# Nanobody side chains at an arginine-rich site on mouse Tldc2

An arginine projected from a helix of the target, mouse TLD domain-containing protein 2 (Tldc2), and met an aspartate, a glutamate and a tyrosine of the starting nanobody. More arginines stood nearby, beside a loop that offered backbone groups and a phenylalanine ring. All structures and binding outcomes described here came from computation, and none was measured.

Target sequence: MEDTLSGEEGEEEEEEEPAPAPAPQDPVEPQLTEASQVLGASEIKQLSLHLPPRVTGHPWSLVFCTSRDGFSLRRLYRQMEGHSGPVLLLLRDQDGQMFGAFSSSAIRLSKGFYGTGETFLFSFSPQLKVFKWTGHNSFFVKGDLDSLMMGSGSGQFGLWLDGDLYHGGSYPCATFNNEVLARREQFCIKELEAWVLS

Starting nanobody: EVQLLESGGGEVQPGGSLRLSCAASGFTFSYYEIHWYRQAPGKQREWVSTIYSGGSTIYAESVKGRFTISRDNAKNTLYLQMSSLRAEDTAVYYCAVDEMDSSGKWTEYWGQGTLVTVKP

The two are predicted to dock like this:
């Protein structure tokens, strides 16, 4: 018995008997253009349930990964040229922790913060935690030449990546009220992947 | 005009060594991170190593402990010292840089490549 599916209903939904009780909507499993080196199928499925509806049904296209393209933020910006759609950043650090971010738009050089409240941070420890916008500020993404930052407040960044895409940091921040995403505030990246979901 | 020219490739027995060079011109070499990539026949190009403008280095797992990247800013030359070579290291090796022009636009430049063959 029951529950439905893809769309939300109008104002009232049917039940019966409620009982009898609830089919979830059928989640659309994401299709990746290639295998991730960071997340396995279970993690990908869990994360996909938190993505905004506008990306549902779109494949995830790998546009950058450090093992192929190199540990270079400047190369990440280069590979992002021509893309405007939303981006998943997936990271595995040298301690084996998996974490990252969903950005409402492409990663780029910017003079200030940009993005929307669809942006979130996440971690697996080992259970998925998603840190959504708190509404306290709009400091979603900022791309400097030698650093990338997501989430801010009080001089701390929710996720900070150095220009070498090897060193990074994570602190609680006002934008997402996140926990530290890795095992410690400073981490070294084993693999970083950028996926475009348009 | 940015130019990159690799040299030093050749045939070598397993366990052997080679030193690759990349002569660079047309940009301020010391300001940029420079990379080595390789492409084996029928495979995607893959990253090998990077040296940053400050001199720090990072390596792909498959080459750690066997390859050493270095640079000579006075000669505008990038090097890759390869040792303990294996059959899977057979590839065309490229150097590459992303150079930002005066208008703020990034352009990717690659050398023509130099072939390394590790004989069985």
């Amino acid at each position: 018995m029951e529950d439905t599916l893809s769309g939300e209903e109008g104002e009232e939904e049917e039940e019966e008997e409620p009982a009898p009780a609830p089919a979830p909507q059928d989640p659309v499993e994401p299709q990746l253009t290639e295998a991730s080196q960071v997340l396995g199928a279970s993690e990908i499925k869990q994360l996909s349930l938190h993505l905004p509806p506008r990306v549902t049904g779109h494949p995830w296209s790998l546009v950058f990964c450090t093992s192929r393209d190199g540990f270079s933020l400047r190369r990440l910006y280069r590979q992002m040229e021509g893309h405007s759609g939303p981006v998943l950043l997936l990271l595995r650090d040298q301690d084996g922790q998996m974490f990252g971010a969903f950005s409402s738009s492409a990663i780029r050089l910017s003079k200030g913060f940009y993005g929307t409240g669809e942006t979130f941070l996440f971690s697996f420890s080992p259970q998925l935690k998603v840190f959504k916008w708190t509404g306290h500020n709009s400091f979603f993404v900022k791309g400097d030449l030698d650093s990338l930052m997501m989430g801010s407040g009080s001089g701390q960044f929710g996720l900070w990546l150095d220009g070498d895409l090897y060193h990074g940091g994570s602190y609680p921040c006002a934008t997402f009220n996140n926990e530290v995403l890795a095992r410690r505030e400073q981490f070294c990246i084993k693999e970083l992947e950028a996926w475009v979901l348009s | 005009e940015v130019q990159l020219l690799e040299s030093g490739g050749g045939e070598v027995q397993p366990g052997g060594s080679l030193r690759l060079s990349c002569a660079a011109s047309g940009f301020t070499f010391s300001y940029y991170e420079i990379h080595w990539y390789r492409q084996a026949p029928g495979k995607q190009r893959e990253w090998v190593s990077t040296i940053y403008s400050g001199g720090s280095t990072i390596y792909a797992e498959s080459v750690k402990g066997r390859f050493t990247i270095s640079r000579d800013n006075a000669k505008n030359t990038l090097y890759l010292q390869m040792s303990s070579l294996r059959a899977e290291d057979t590839a065309v090796y490229y150097c590459a840089v992303d150079e930002m022009d005066s208008s703020g636009k990034w352009t990717e430049y690659w050398g023509q490549g130099t072939l390394v063959t590790v004989k069985p």

Residues are numbered sequentially along each chain, without an antibody numbering scheme.

That arginine was the target's Arg75. It and Arg78 formed salt bridges with Asp98 and Glu108 in the binder's third complementarity-determining region (CDR3), while Trp106 of the same loop lay against the target's Arg74 and Leu145. The binder's framework residues Tyr37 and Trp47 engaged the target stretch from Arg68 to Phe71. Glu33 in CDR1, with Tyr52 and Ile58 in CDR2, extended the interface along the target's loops.

Each trial made one change to the best design so far, called the reference.

## Trial 1: E33W

With E33W in CDR1, predicted affinity fell sharply. The binder's Glu33 had formed a hydrogen bond with the target's Ser72, whereas the tryptophan variant could not be placed reliably on the target. A carboxylate readily accepts a hydrogen bond from a serine hydroxyl, and a bulky indole was probably a poor substitute. The starting design remained the reference.

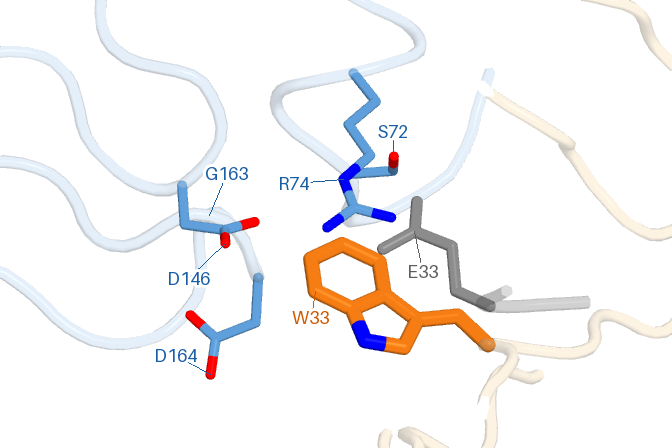
E33W with target Ser72, Arg74, Asp146, Gly163 and Asp164, showing the old side chain in gray, the new one in orange and target residues in blue. Dashes in these pictures mark polar contacts in a single prediction; the description keeps to bonds found in a majority of the models.

## Trial 2: D98Y

The CDR3 change D98Y came out far behind in the prediction and was dropped. Asp98 had rested against the target's Arg75 and formed salt bridges with it and Arg78. No dependable arrangement emerged for the tyrosine variant, so its contacts were unknown. Loss of the negative charge, the added bulk, or both could have been responsible.

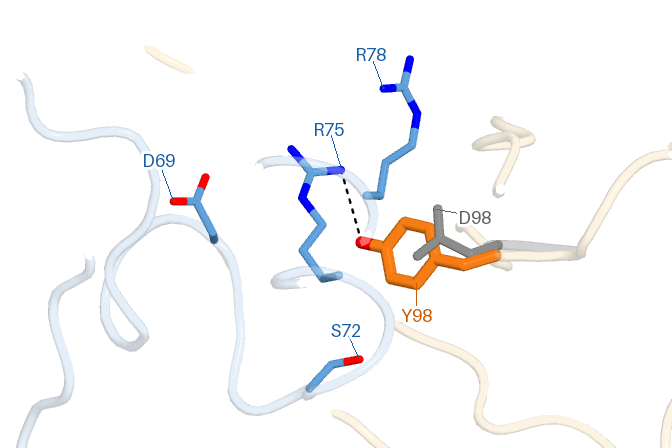
D98Y with target Asp69, Ser72, Arg75 and Arg78.

## Trial 3: W106R

W106R, further along CDR3, sent computed binding far down. Trp106 had touched the target's Arg74 and Leu145, but with arginine in its place the position of the binder became uncertain. The change exchanged a broad aromatic face for a positive charge near the target's own arginines, plausibly costing nonpolar contact and adding repulsion. The reference kept its tryptophan.

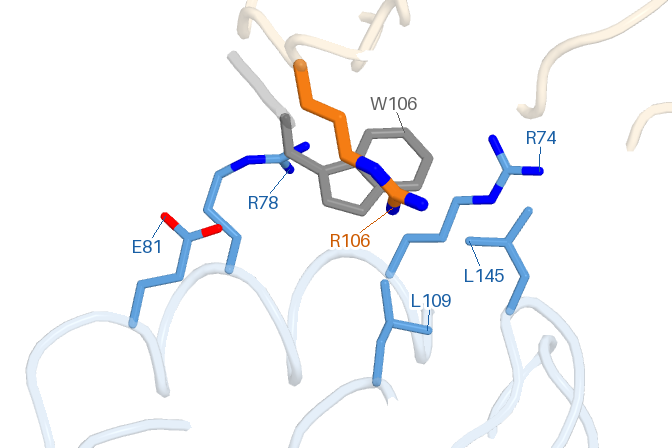
W106R with target Arg74, Arg78, Glu81, Leu109 and Leu145.

## Trial 4: W106F

With W106F at the same position, the nanobody was predicted to bind much more tightly. Where tryptophan had met the target's Arg74 and Leu145, phenylalanine lay among Arg74, Tyr77, Arg78 and Leu109, and its backbone formed a hydrogen bond with the target's Glu81.

The smaller ring appeared to fit better against the helix, where a tyrosine, a nearby leucine and the hydrocarbon stems of arginines could provide a nonpolar seat on an otherwise charged surface. This variant became the reference.

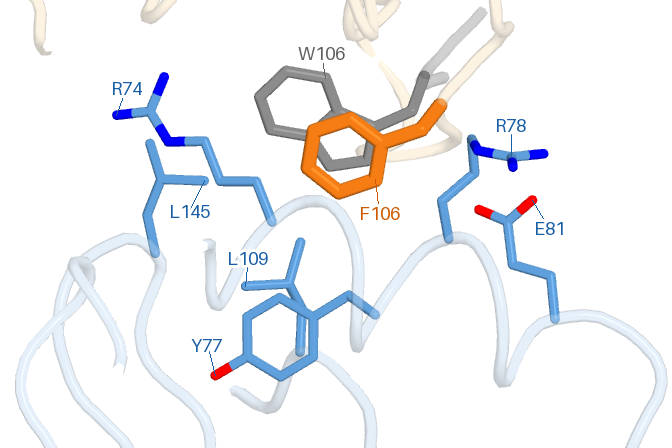
W106F with target Arg74, Tyr77, Arg78, Glu81, Leu109 and Leu145.

## Trial 5: E33W

E33W, now made alongside Phe106, lowered predicted affinity greatly and was not kept. Trp33 lay against the target's Gly163 and Asp164, and the hydrogen bond to Ser72 was gone.

Elsewhere, the binder's Tyr52 lost its hydrogen bond to the backbone of target Phe71, Asp98 lost its salt bridge to Arg78, and Tyr37 no longer rested on Asp69. The binder's Trp47 and Met100 gained some contacts. These scattered shifts suggested that accommodating the indole disturbed the wider interface.

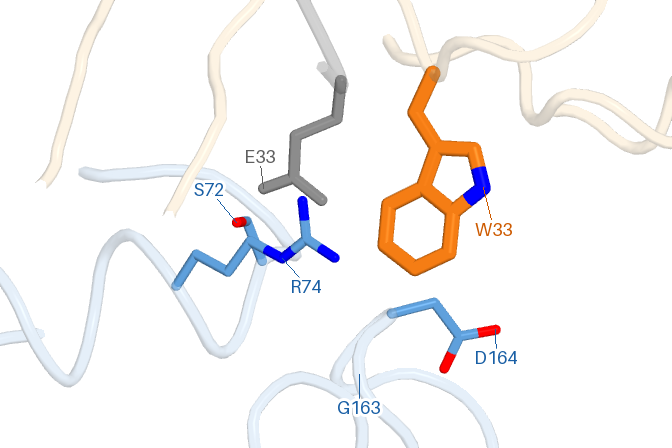
E33W with target Ser72, Arg74, Gly163 and Asp164.

## Trial 6: E108A

E108A in CDR3 left computed binding about level, and the reference stood. Alanine still touched the target's Arg78 but gave up the glutamate's salt bridges to Arg75 and Arg78. The binder's Gln44, Lys105 and Trp110 gained contacts with target Arg68, Glu81 and Arg75, respectively, while Met100 parted from target Leu145.

Either these gains offset the loss, or the bridges had contributed little. Exposed salt bridges often barely repay the cost of removing water from their charges.

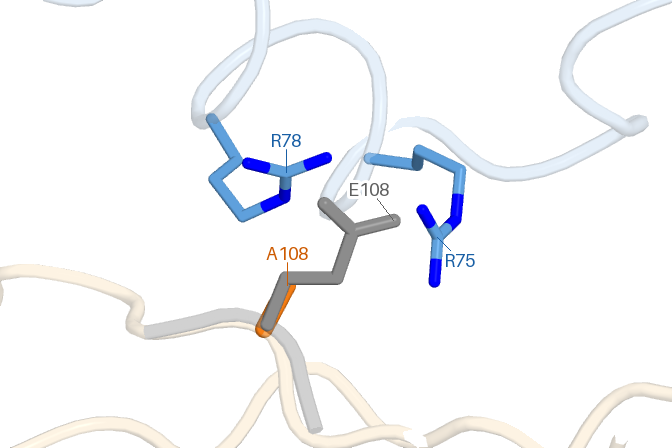
E108A with target Arg75 and Arg78.

## Trial 7: E108S

E108S came out ahead in the prediction. In place of the glutamate's salt bridges, serine formed hydrogen bonds with the target's Arg75 and Arg78. The backbone of the binder's Phe106 gained a hydrogen bond to Arg78, although Asp98 lost its bridge to that arginine and Tyr37 ceased to lean on Arg75.

Since alanine had made no clear difference, shortening the side chain was unlikely to be the whole explanation. The hydroxyl may have preserved polar contact at a lower cost than a long, charged side chain. Ser108 joined Phe106 in the reference.

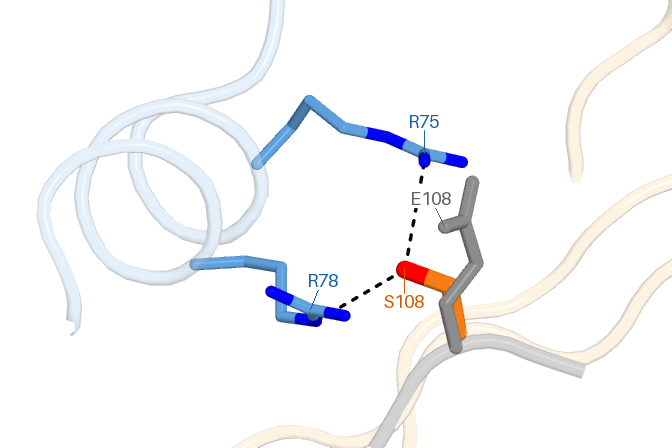
E108S with target Arg75 and Arg78.

## Trial 8: I58Q

After I58Q in CDR2, predicted affinity was essentially unchanged. Ile58 had touched the target's Phe71 and Tyr166, and glutamine retained only Tyr166. The binder's Asp98 gained contact with target Arg78, while hydrogen bonds from Tyr52 to the target's Asp164 backbone and from the Phe106 backbone to Arg78 disappeared. The position seemed to tolerate a flexible polar residue, but the reference retained isoleucine.

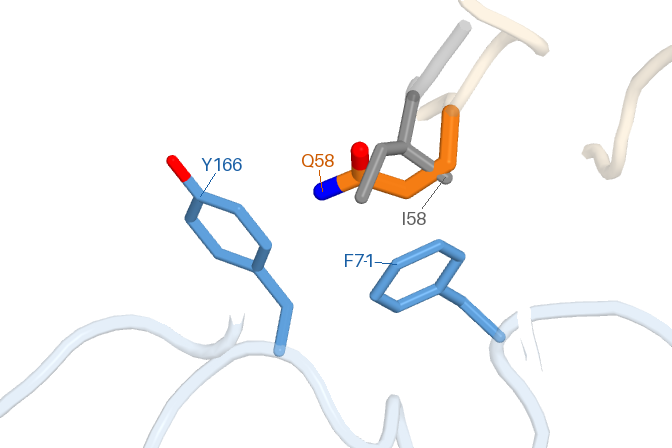
I58Q with target Phe71 and Tyr166.

## Trial 9: D98W

With D98W in CDR3, the design was predicted to bind far more weakly. In the reference, Asp98 held a salt bridge to the target's Arg75, and the tryptophan variant yielded no trustworthy model of the complex. As with tyrosine, a large neutral ring seemed unable to replace a compact acid beside that arginine. Asp98 stayed.

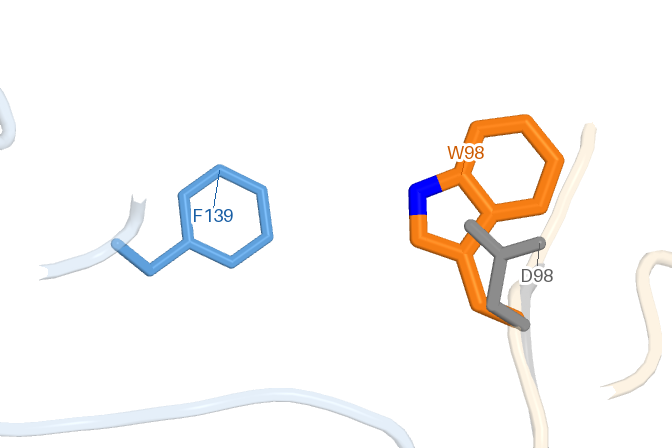
D98W with target Phe139, the old binder laid onto the new pose.

## Trial 10: I58F

Computed binding went down with the CDR2 change I58F, which was set aside. Phenylalanine kept the contact with target Tyr166 but met Asp164 instead of Phe71. The binder's Tyr52 moved a hydrogen bond from the backbone of target Asp164 to that of Gly163, and Glu33 gained a salt bridge with target Arg74.

Glutamine had also lost Phe71, with no evident penalty, so that loss alone did not explain the result. A rigid, larger ring next to Asp164 may have fitted awkwardly.

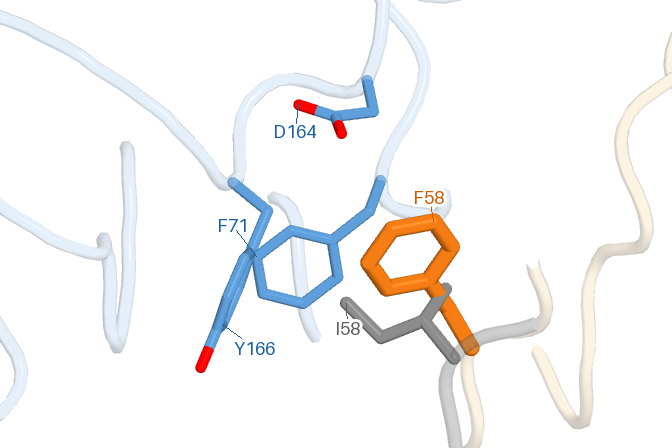
I58F with target Phe71, Asp164 and Tyr166.

## Trial 11: I58L

Predicted affinity rose with I58L. Leucine touched the same target rings as isoleucine, Phe71 and Tyr166. The binder's Tyr37 settled back against target Arg75, while Tyr52 lost its hydrogen bond to the Asp164 backbone and Ser108 lost its bond to Arg78.

These contacts did not clearly explain the gain. Leucine branches one carbon further from the backbone, which may have suited the aromatic surface better. Leu58 was carried forward with Phe106 and Ser108.

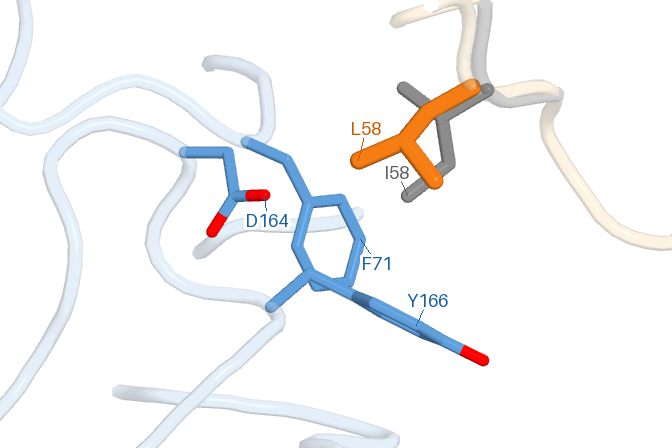
I58L with target Phe71, Asp164 and Tyr166.

## Trial 12: T107W

T107W in CDR3 finished about even with the reference in the prediction and was not adopted. Threonine had only grazed the target's Arg78, whereas tryptophan lay against it. However, the backbone of the binder's Phe106 lost its hydrogen bonds to target Arg78 and Glu81, and Gln44 left target Arg68. The binder's Arg45 also came near the like charge of target Arg75. These costs may have cancelled any benefit from the larger contact.

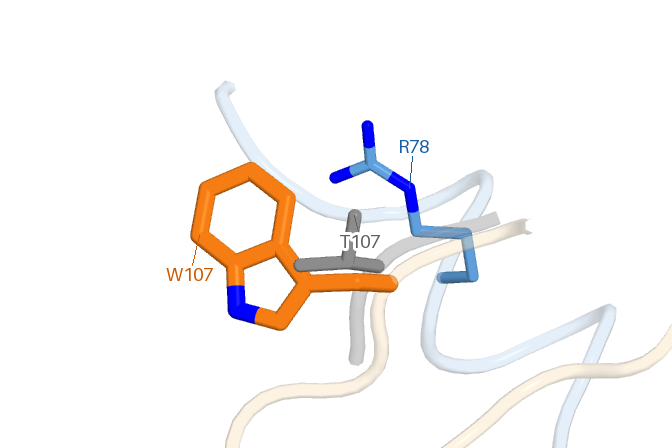
T107W with target Arg78.

## Trial 13: D98Y

When D98Y was made in the reference carrying Leu58, Phe106 and Ser108, computed binding went down steeply. Asp98 had lain against the target's Arg75 and paired with its charge, and the tyrosine variant again had no reliable placement. The intervening changes had apparently not relaxed the preference for aspartate, which was retained.

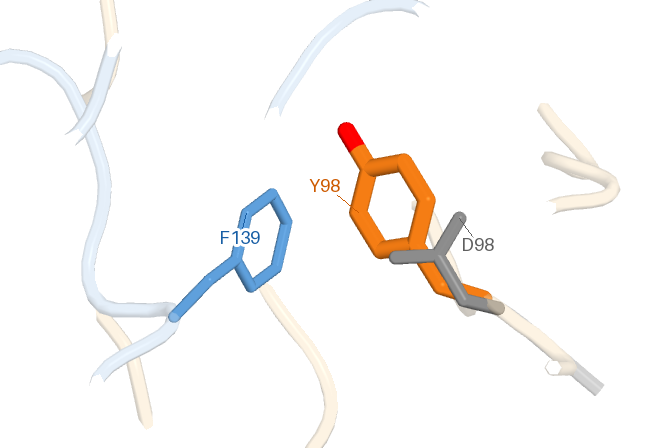
D98Y with target Phe139, the old binder superposed on the new pose.

## Trial 14: Y52H

Y52H in CDR2 came out far behind in the prediction, leaving the reference as it was. Like tyrosine, histidine formed a hydrogen bond with the backbone of target Phe71 and touched Asp164, so the local contacts did not account for the large drop.

Further away, the binder's Tyr37 and Trp110 lost their packing against target Arg75, as did Gln44 against Arg68. Trp47 gained contacts with target Arg68 and Asp69, and Leu58 with Asp164. The shorter side chain may have kept its hydrogen bond only by shifting the whole binder.

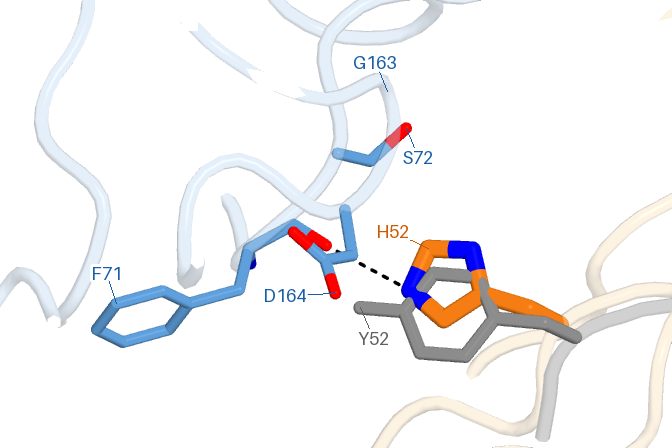
Y52H with target Phe71, Ser72, Gly163 and Asp164.

## The design with I58L, W106F and E108S

The best design overall was the reference established in trial 11. It was predicted to bind much more tightly than the starting nanobody, and its interface was modelled with confidence.

Final nanobody: EVQLLESGGGEVQPGGSLRLSCAASGFTFSYYEIHWYRQAPGKQREWVSTIYSGGSTLYAESVKGRFTISRDNAKNTLYLQMSSLRAEDTAVYYCAVDEMDSSGKFTSYWGQGTLVTVKP

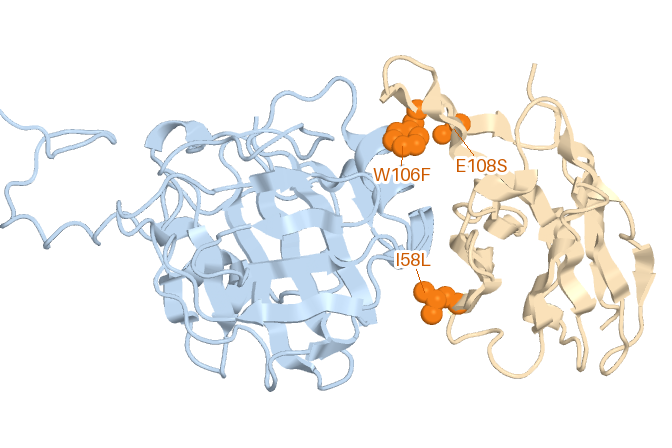
The whole final complex, with the target in pale blue, the binder in pale orange and the side chains that differ from the start as orange spheres.

## What the target wanted from a binder

Along the target's arginine-rich helix, the predictions favored a compact acid at binder position 98, paired with Arg75, and a phenyl ring at 106, seated among Arg74, Tyr77, Arg78 and Leu109. An acid at 108 was unnecessary: alanine matched glutamate, and a small hydroxyl side chain did better.

Along the target's loops, they favored glutamate at binder position 33 facing Ser72, tyrosine at 52 reaching the Phe71 backbone, and leucine at 58 against Phe71 and Tyr166. The binder's Tyr37, Gln44, Trp47, Met100 and Trp110 completed the modelled interface, although no trial varied them.

The predictions argued against large aromatic residues at 33 and 98, arginine at 106, histidine at 52 and, less strongly, phenylalanine at 58. Extra bulk at 107 brought no clear benefit. Overall, they favored an aspartate at the central arginine and moderately sized nonpolar side chains on the patches to either side.